The target is the quinol monooxygenase YgiN.

Target sequence: MVTLGILIRFEAKPDKVAEVESMLRRALQQVRGDASTVAWHALRIGPSSFAVFDAFEDEAGRQAHWDTYSKPLEAAAPDLFAAPPTVDFVDILGAKLPGA

Starting nanobody, numbered sequentially along the chain: DVQLVESGGGLVQAGGSLRLSCAASGFIPNILVEYWGRQAPGKGREWVSGIYVRSGTIAYASSVKGRFTISRDNAKNTLYLQMNNLKPEDTALYYCAKQLFRYSDEEDPGDNEYWGQGTQVTVSS

Co-folded model of the target and the binder:
């Protein structure tokens, strides 16, 4: 049962949209092996606007995910994005997951 | 109440150096990143360099990498930007900012960023 999430939102620079998409595809491959990350969604929400929504069962899983996966994004962020990505640590009020 | 105050801007010839300071009053919890941004006349804001507090990661935009150095003095609660080999295209209003992790269980979402007023840097040819 997921109870906690991370919502990350970011605006790619116009000439970096394809690079941001590539980065998100690579991040998916890394996250696939992480059982504590119960759900992970990379979203295009506009022509250069993106979000990632992740879901966890507890705070330990959420913090471990952030500590493991944030550094490559942090290092690349000034070249990829118009401003630092926003990071919301959220409560999940309800979820419907496959196989429940 | 938290204020960020930039200083150290001015007029400098191309190739010159300046050191910007950003002094913070008060304690700000849950900082994600402390950073310098800039805005040139008639252009949008861009961020230049940041320090991610939790990881210690230091990041630079490619346009300033190798010329600018960000650093922090924790005892003085002050963020610095050493700018070397300045170019006319570096002319801008430079501002410091702190962006926070935001938690949805807080009473009010409020601002997730604090900003200074900025200090002008002008690089003449």
């Amino acid at each position: 049962m997921v109870t906690l999430g991370i919502l990350i939102r970011f605006e790619a620079k116009p000439d970096k949209v394809a690079e941001v998409e590539s980065m998100l595809r690579r991040a998916l491959q890394q996250v696939r092996g992480d059982a504590s990350t119960v759900a992970w969604h990379a979203l295009r929400i506009g022509p250069s606007s993106f979000a990632v929504f992740d879901a966890f069962e507890d705070e330990a899983g959420r913090q471990a995910h952030w500590d493991t996966y944030s550094k490559p994004l942090e290092a690349a962020a000034p070249d990829l994005f118009a401003a630092p990505p926003t990071v919301d640590f959220v409560d999940i009020l309800g979820a419907k997951l496959p196989g429940a | 109440d938290v204020q960020l105050v930039e200083s150290g801007g001015g007029l400098v010839q191309a190739g010159g150096s300046l050191r910007l300071s950003c002094a913070a009053s008060g304690f700000i919890p849950n900082i994600l990143v402390e950073y310098w941004g800039r805005q040139a006349p008639g252009k949008g804001r861009e961020w230049v360099s940041g320090i991610y507090v939790r990881s210690g990661t230091i990041a630079y935009a490619s346009s300033v990498k190798g010329r600018f150095t960000i650093s922090r003095d924790n005892a003085k609660n002050t963020l610095y930007l050493q700018m070397n080999n300045l170019k006319p295209e570096d002319t801008a209003l430079y501002y410091c900012a702190k962006q926070l992790f935001r938690y949805s269980d807080e009473e009010d979402p409020g601002d997730n960023e604090y900003w200074g007023q900025g200090t002008q840097v002008t690089v003449s040819s």

Every structure here is a computer model, and every effect on binding is predicted from those models rather than measured.

The first variant, containing V33A in the binder's CDR1 loop, is predicted to bind the target more loosely than the starting design. Valine rests against the target's P84, whereas alanine keeps no lasting contact, and the binder's W47 also loses its hydrogen bond to the backbone of target F81. A lone methyl group is probably too short to cover the proline ring. The starting design remains the template, the best design so far, on which the next swap is made.

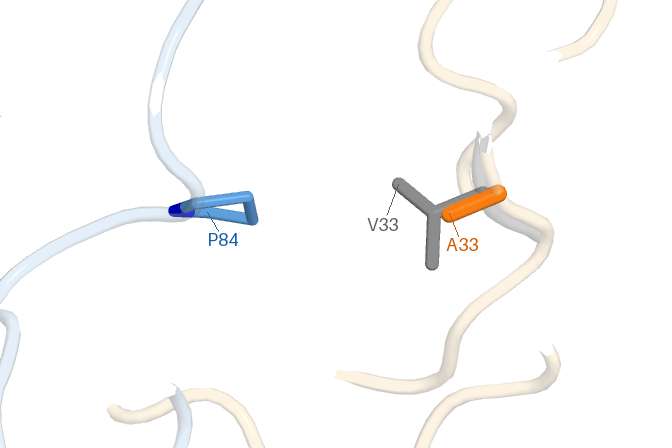
V33A beside target P84, with the old side chain in gray, the new one in orange and the target in blue. The close-ups each come from a single predicted structure, whose polar contacts are dashed; a bond that most other predictions lack is treated as absent in the text.

As long as L32F is included in CDR1, the binder is expected to outbind the template. Leucine and phenylalanine both lie against the target's W66 and V87, but the larger, flatter ring may cover this hydrophobic patch more fully. The binder's Y52 also gains a hydrogen bond to the backbone of target E74. L32F joins the template.

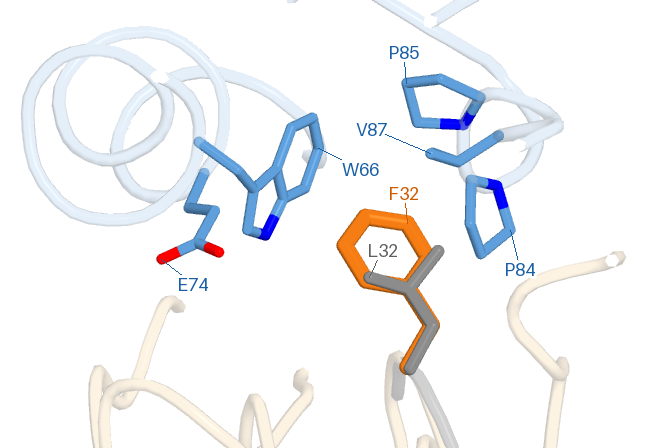
L32F with target residues W66, E74, P84, P85 and V87.

S104K, in CDR3, is predicted to render the binder less potent at binding than the template. The backbone hydrogen bond to target F89 survives, and lysine forms a salt bridge with target D91. However, serine's contact with target V90 and its hydrogen bond to the D91 backbone both disappear. Pairing charges requires shedding water, so the new bridge may not repay the loss of a snug fit. Serine stays.

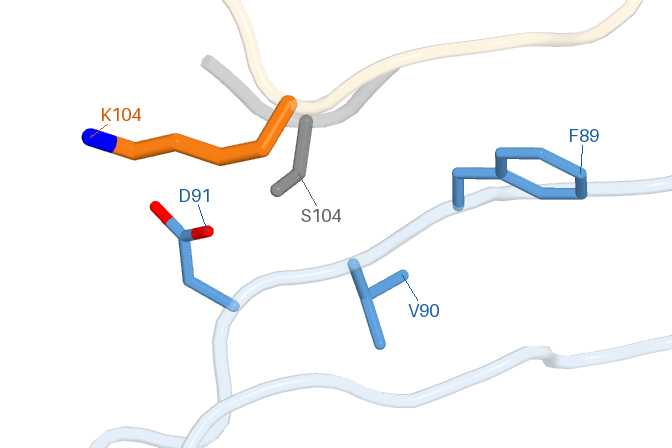
S104K with target residues F89, V90 and D91.

Q99F+N112L, both in CDR3, makes predicted binding about the same. Phenylalanine keeps glutamine's contact with target P84 but cannot make its hydrogen bonds to the backbone of P84 and P85. Binder N112 only grazes target T86, and leucine there finds no regular partner. Meanwhile, binder W47 picks up contact with target P85. Added packing may offset the lost hydrogen bonds, though this variant cannot separate the swaps. Neither is kept.

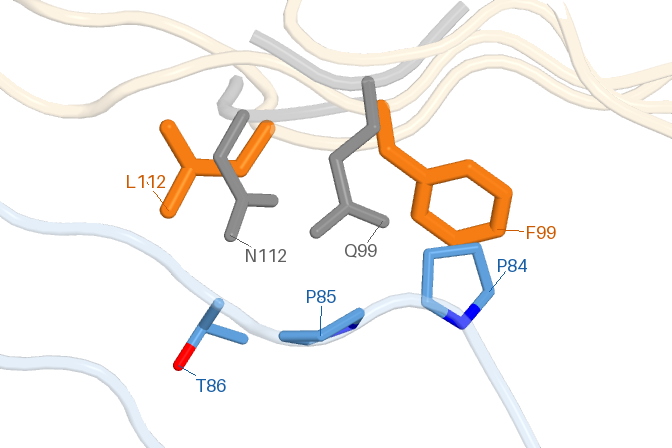
Q99F+N112L with target residues P84, P85 and T86.

Versus the template, the Y103I variant is predicted to be the weaker binder. This CDR3 tyrosine leans on the target's F89, which isoleucine hardly reaches. Both side chains offer nonpolar surface, so the difference probably lies in the length and broad face of the aromatic ring. The template keeps Y103.

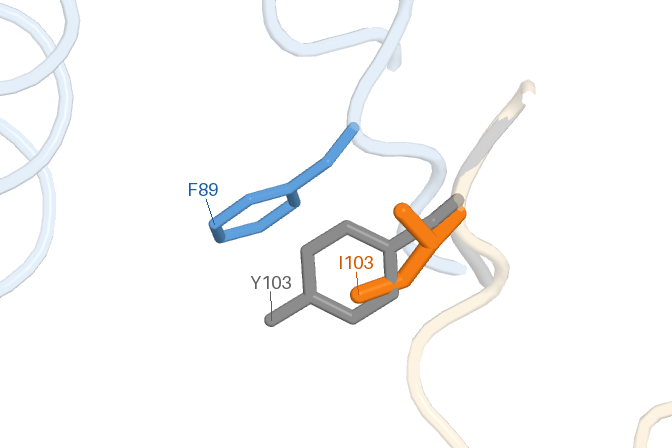
Y103I next to target residue F89.

With F101L applied in CDR3, modelled binding to the target is reduced. Phenylalanine spans the target's W66, V87 and F89, while leucine holds on to V87 and F89 but lets go of W66. The binder's D105 also ends up near target D91, bringing negative charges together. Either change could contribute, and the swap is dropped.

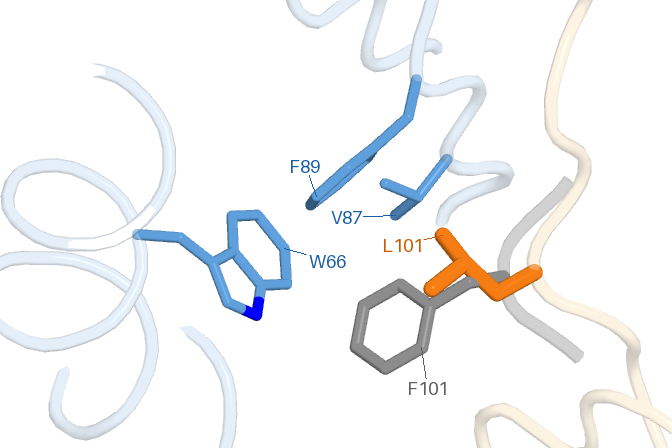
F101L with target residues W66, V87 and F89.

The sequence containing F32M+Y35V, both in CDR1, is computed to bind the target more loosely. Methionine still meets the target's W66 and V87, though with a flexible chain in place of a rigid ring. Valine only brushes target P84, where tyrosine makes solid contact. Poorer coverage of the proline is a plausible cause, but neither swap can be blamed alone. The template is unchanged.

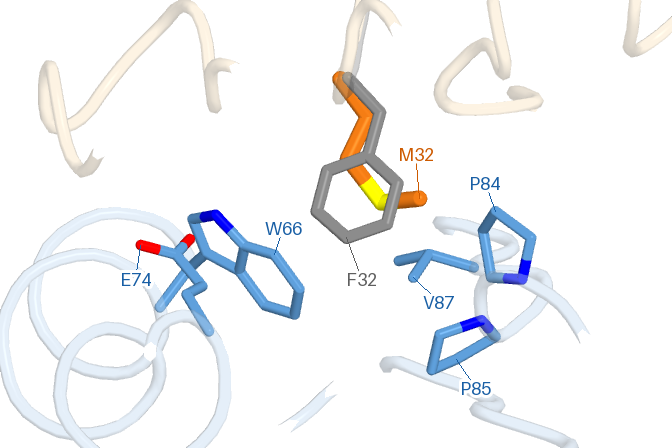
F32M with target residues W66, E74, P84, P85 and V87.

As long as it carries R54L in CDR2, the binder is expected to underperform the template. Arginine hydrogen-bonds to the target's Q63, lies against W66 and forms a salt bridge with D67. Leucine sustains none of these interactions, presumably because it lacks both the reach and the charged tip. R54 is retained.

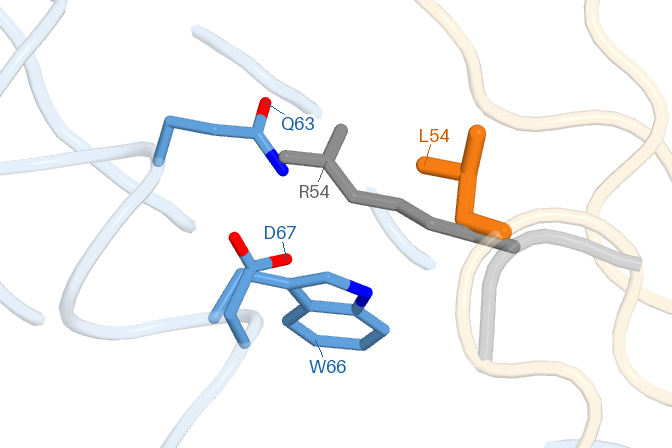
R54L with target residues Q63, W66 and D67.

R54S is predicted to leave the binder less potent at binding than the template. Serine can form hydrogen bonds, yet it makes no persistent contact with the target's Q63, W66 or D67. Polarity seems to be of little use on a side chain too short to reach this helix, and arginine stays.

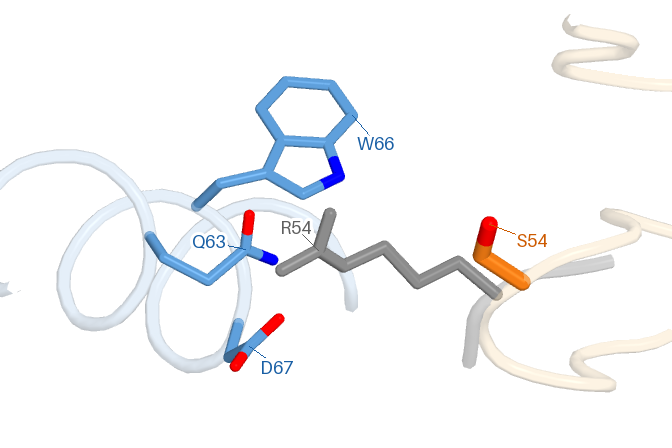
R54S with target residues Q63, W66 and D67.

Y52F, in CDR2, makes predicted binding stronger. Removing tyrosine's hydroxyl removes the hydrogen bond to the backbone of target E74, while the ring still sits against that residue. The contacts alone do not explain the gain. One possibility is that taking the hydroxyl out of water costs more than its hydrogen bond returns. Y52F is carried forward alongside L32F.

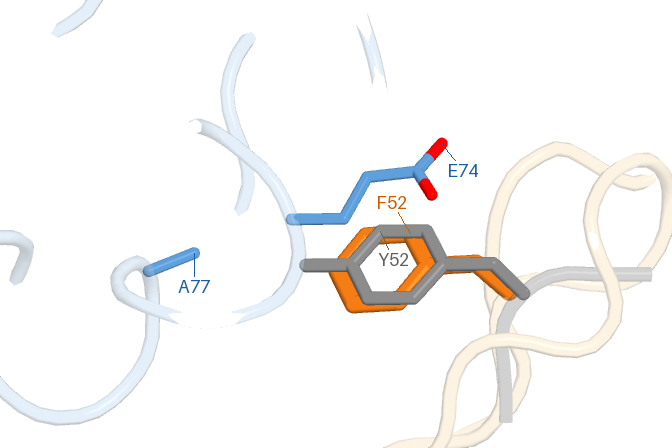
Y52F with target residues E74 and A77.

Versus this new template, the N112Y variant is predicted to be about an equally good binder. The CDR3 asparagine only skims target T86, and tyrosine settles on no target residue despite its size. Binder W47 gains contact with target P85, without apparent benefit. Position 112 looks peripheral to the interface, and the swap is not adopted.

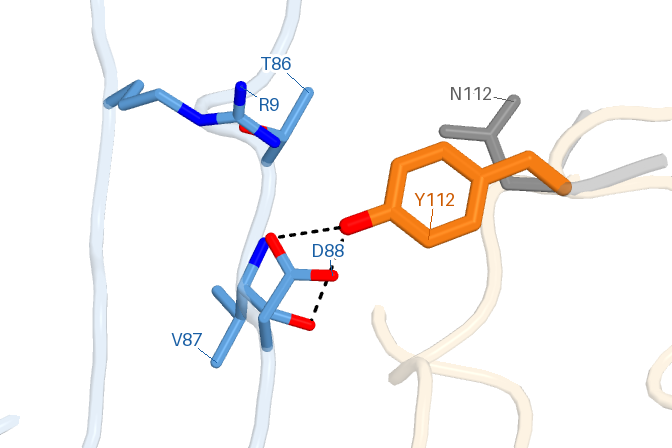
N112Y with target residues R9, T86, V87 and D88.

With S104T applied, computed binding to the target is roughly maintained. Threonine reproduces serine's backbone hydrogen bond with target F89, its contact with V90 and its hydrogen bond to the D91 backbone. Set beside the lysine variant, this suggests that a small hydroxyl-bearing side chain suits the site and that an extra methyl adds little. The template keeps serine.

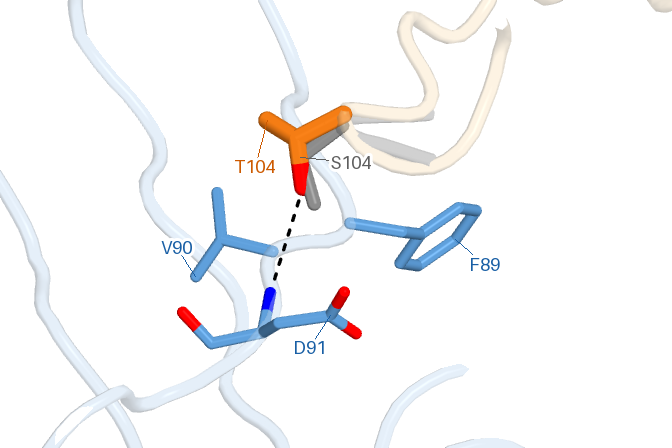
S104T with target residues F89, V90 and D91.

The sequence containing R54Y is predicted to bind the target more loosely. Unlike leucine and serine, tyrosine does engage the target helix, hydrogen-bonding to Q63 and D67 and resting against W66 and D67. Binder W47 adds contact with target P85 as well. What all three replacements lack is the salt bridge to D67, which points to arginine's positive charge as an important ingredient. R54 stays in place.

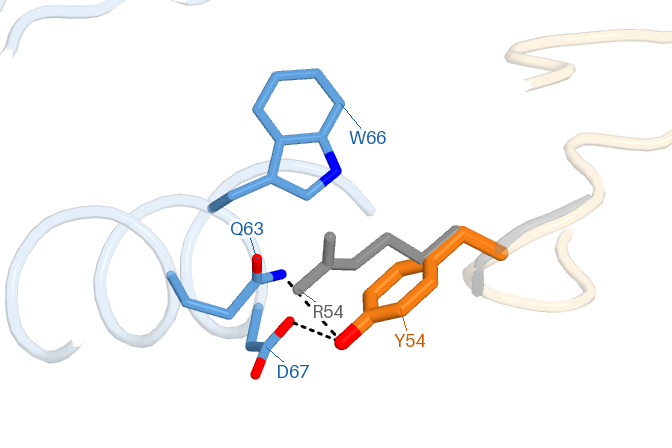
R54Y with target residues Q63, W66 and D67.

As long as I31V+T57I is included, the binder is expected to outbind the template. Position 31, in CDR1, has no stable contact with the target before or after. In CDR2, T57 hydrogen-bonds to target E74 and touches E74 and A75, whereas isoleucine gives up that bond and nestles against K71 and E74. Binder S55 loses its own contact with target K71.

Lysine and glutamate carry their charges on hydrocarbon stems, which may make a good resting place for isoleucine. Still, I31V could act indirectly through the shape of its loop, so the credit belongs to the pair. Both swaps enter the template.

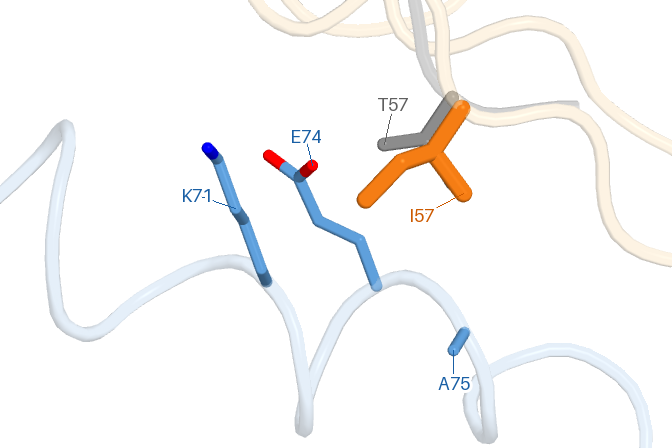
T57I with target residues K71, E74 and A75.

F101I makes modelled binding weaker. Like leucine, isoleucine retains the target's V87 and F89 but misses W66. The disturbance also spreads to other loops: binder F32 loses contact with target P85, while binder R54 comes away from target W66 and trades its hydrogen bond to Q63 for simple contact. A branched aliphatic side chain seems a poor stand-in for the ring, and F101 is kept.

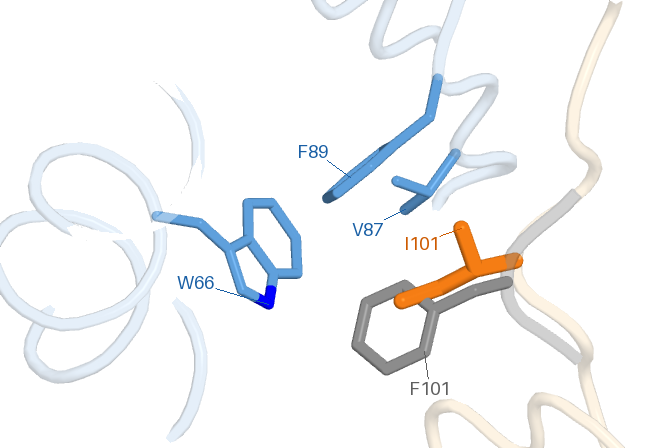
F101I with target residues W66, V87 and F89.

With F101A applied, binding to the target is predicted to fall. Alanine touches only target F89, giving up W66 and V87, and binder R54 again loses contact with W66. Every replacement tried at position 101 misses that tryptophan, suggesting that phenylalanine's value lies in bridging the whole patch. The swap is discarded.

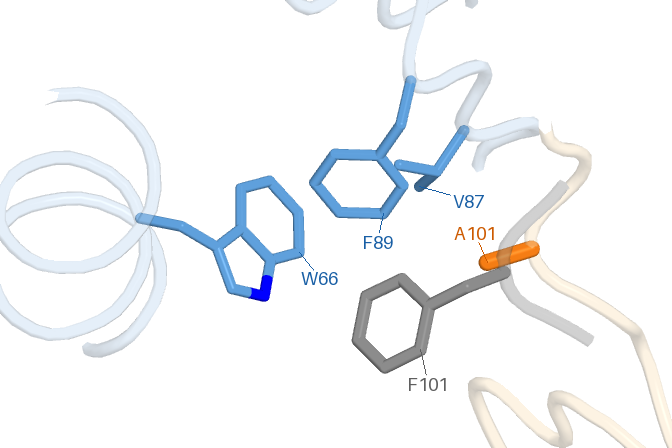
F101A with target residues W66, V87 and F89.

The best design overall is the starting nanobody with I31V+L32F+Y52F+T57I. It is predicted to bind far better than the start, and its interface is modelled with confidence.

Final sequence: DVQLVESGGGLVQAGGSLRLSCAASGFIPNVFVEYWGRQAPGKGREWVSGIFVRSGIIAYASSVKGRFTISRDNAKNTLYLQMNNLKPEDTALYYCAKQLFRYSDEEDPGDNEYWGQGTQVTVSS

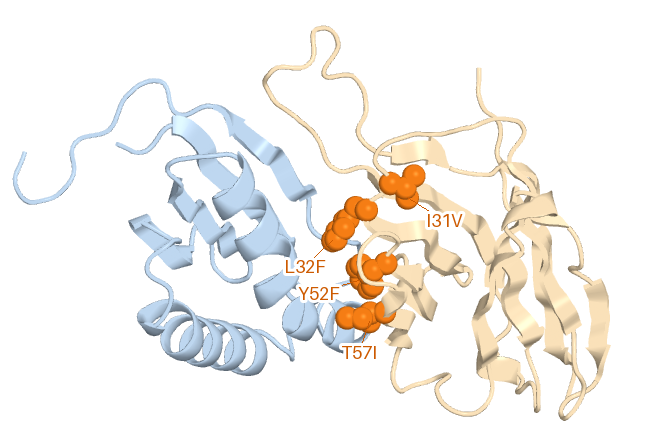
The whole final complex, with the target in pale blue, the binder in pale orange and the side chains that differ from the start as orange spheres.

Against YgiN, the predictions favor aromatic rings over the hydrophobic patch formed by target W66, V87 and F89: phenylalanine at binder positions 32 and 101, and tyrosine at 103. They also favor keeping target P84 covered by binder V33 and Y35, although Y35 is tested only as part of a pair.

Along the target's helices, the preferred binder has arginine at 54 to pair with target D67, and phenylalanine at 52 against target E74. Isoleucine at 57, beside target K71 and E74, is favored in combination with valine at 31. On the target's strand, binder R102 and S104 supply backbone hydrogen bonds, with either serine or threonine suiting position 104. The salt bridge from R102 to target D88 and the framework contacts of binder W47 and S62 are also part of the modelled interface, though no swap tests those residues.

The predictions argue against shrinking binder positions 33, 101 or 103, removing the charge at 54, or placing lysine at 104, and they show no reward for extra bulk at 112. They also caution against judging a swap by polar contacts alone, since a variant can gain a salt bridge and fare worse, or give up a hydrogen bond and fare better.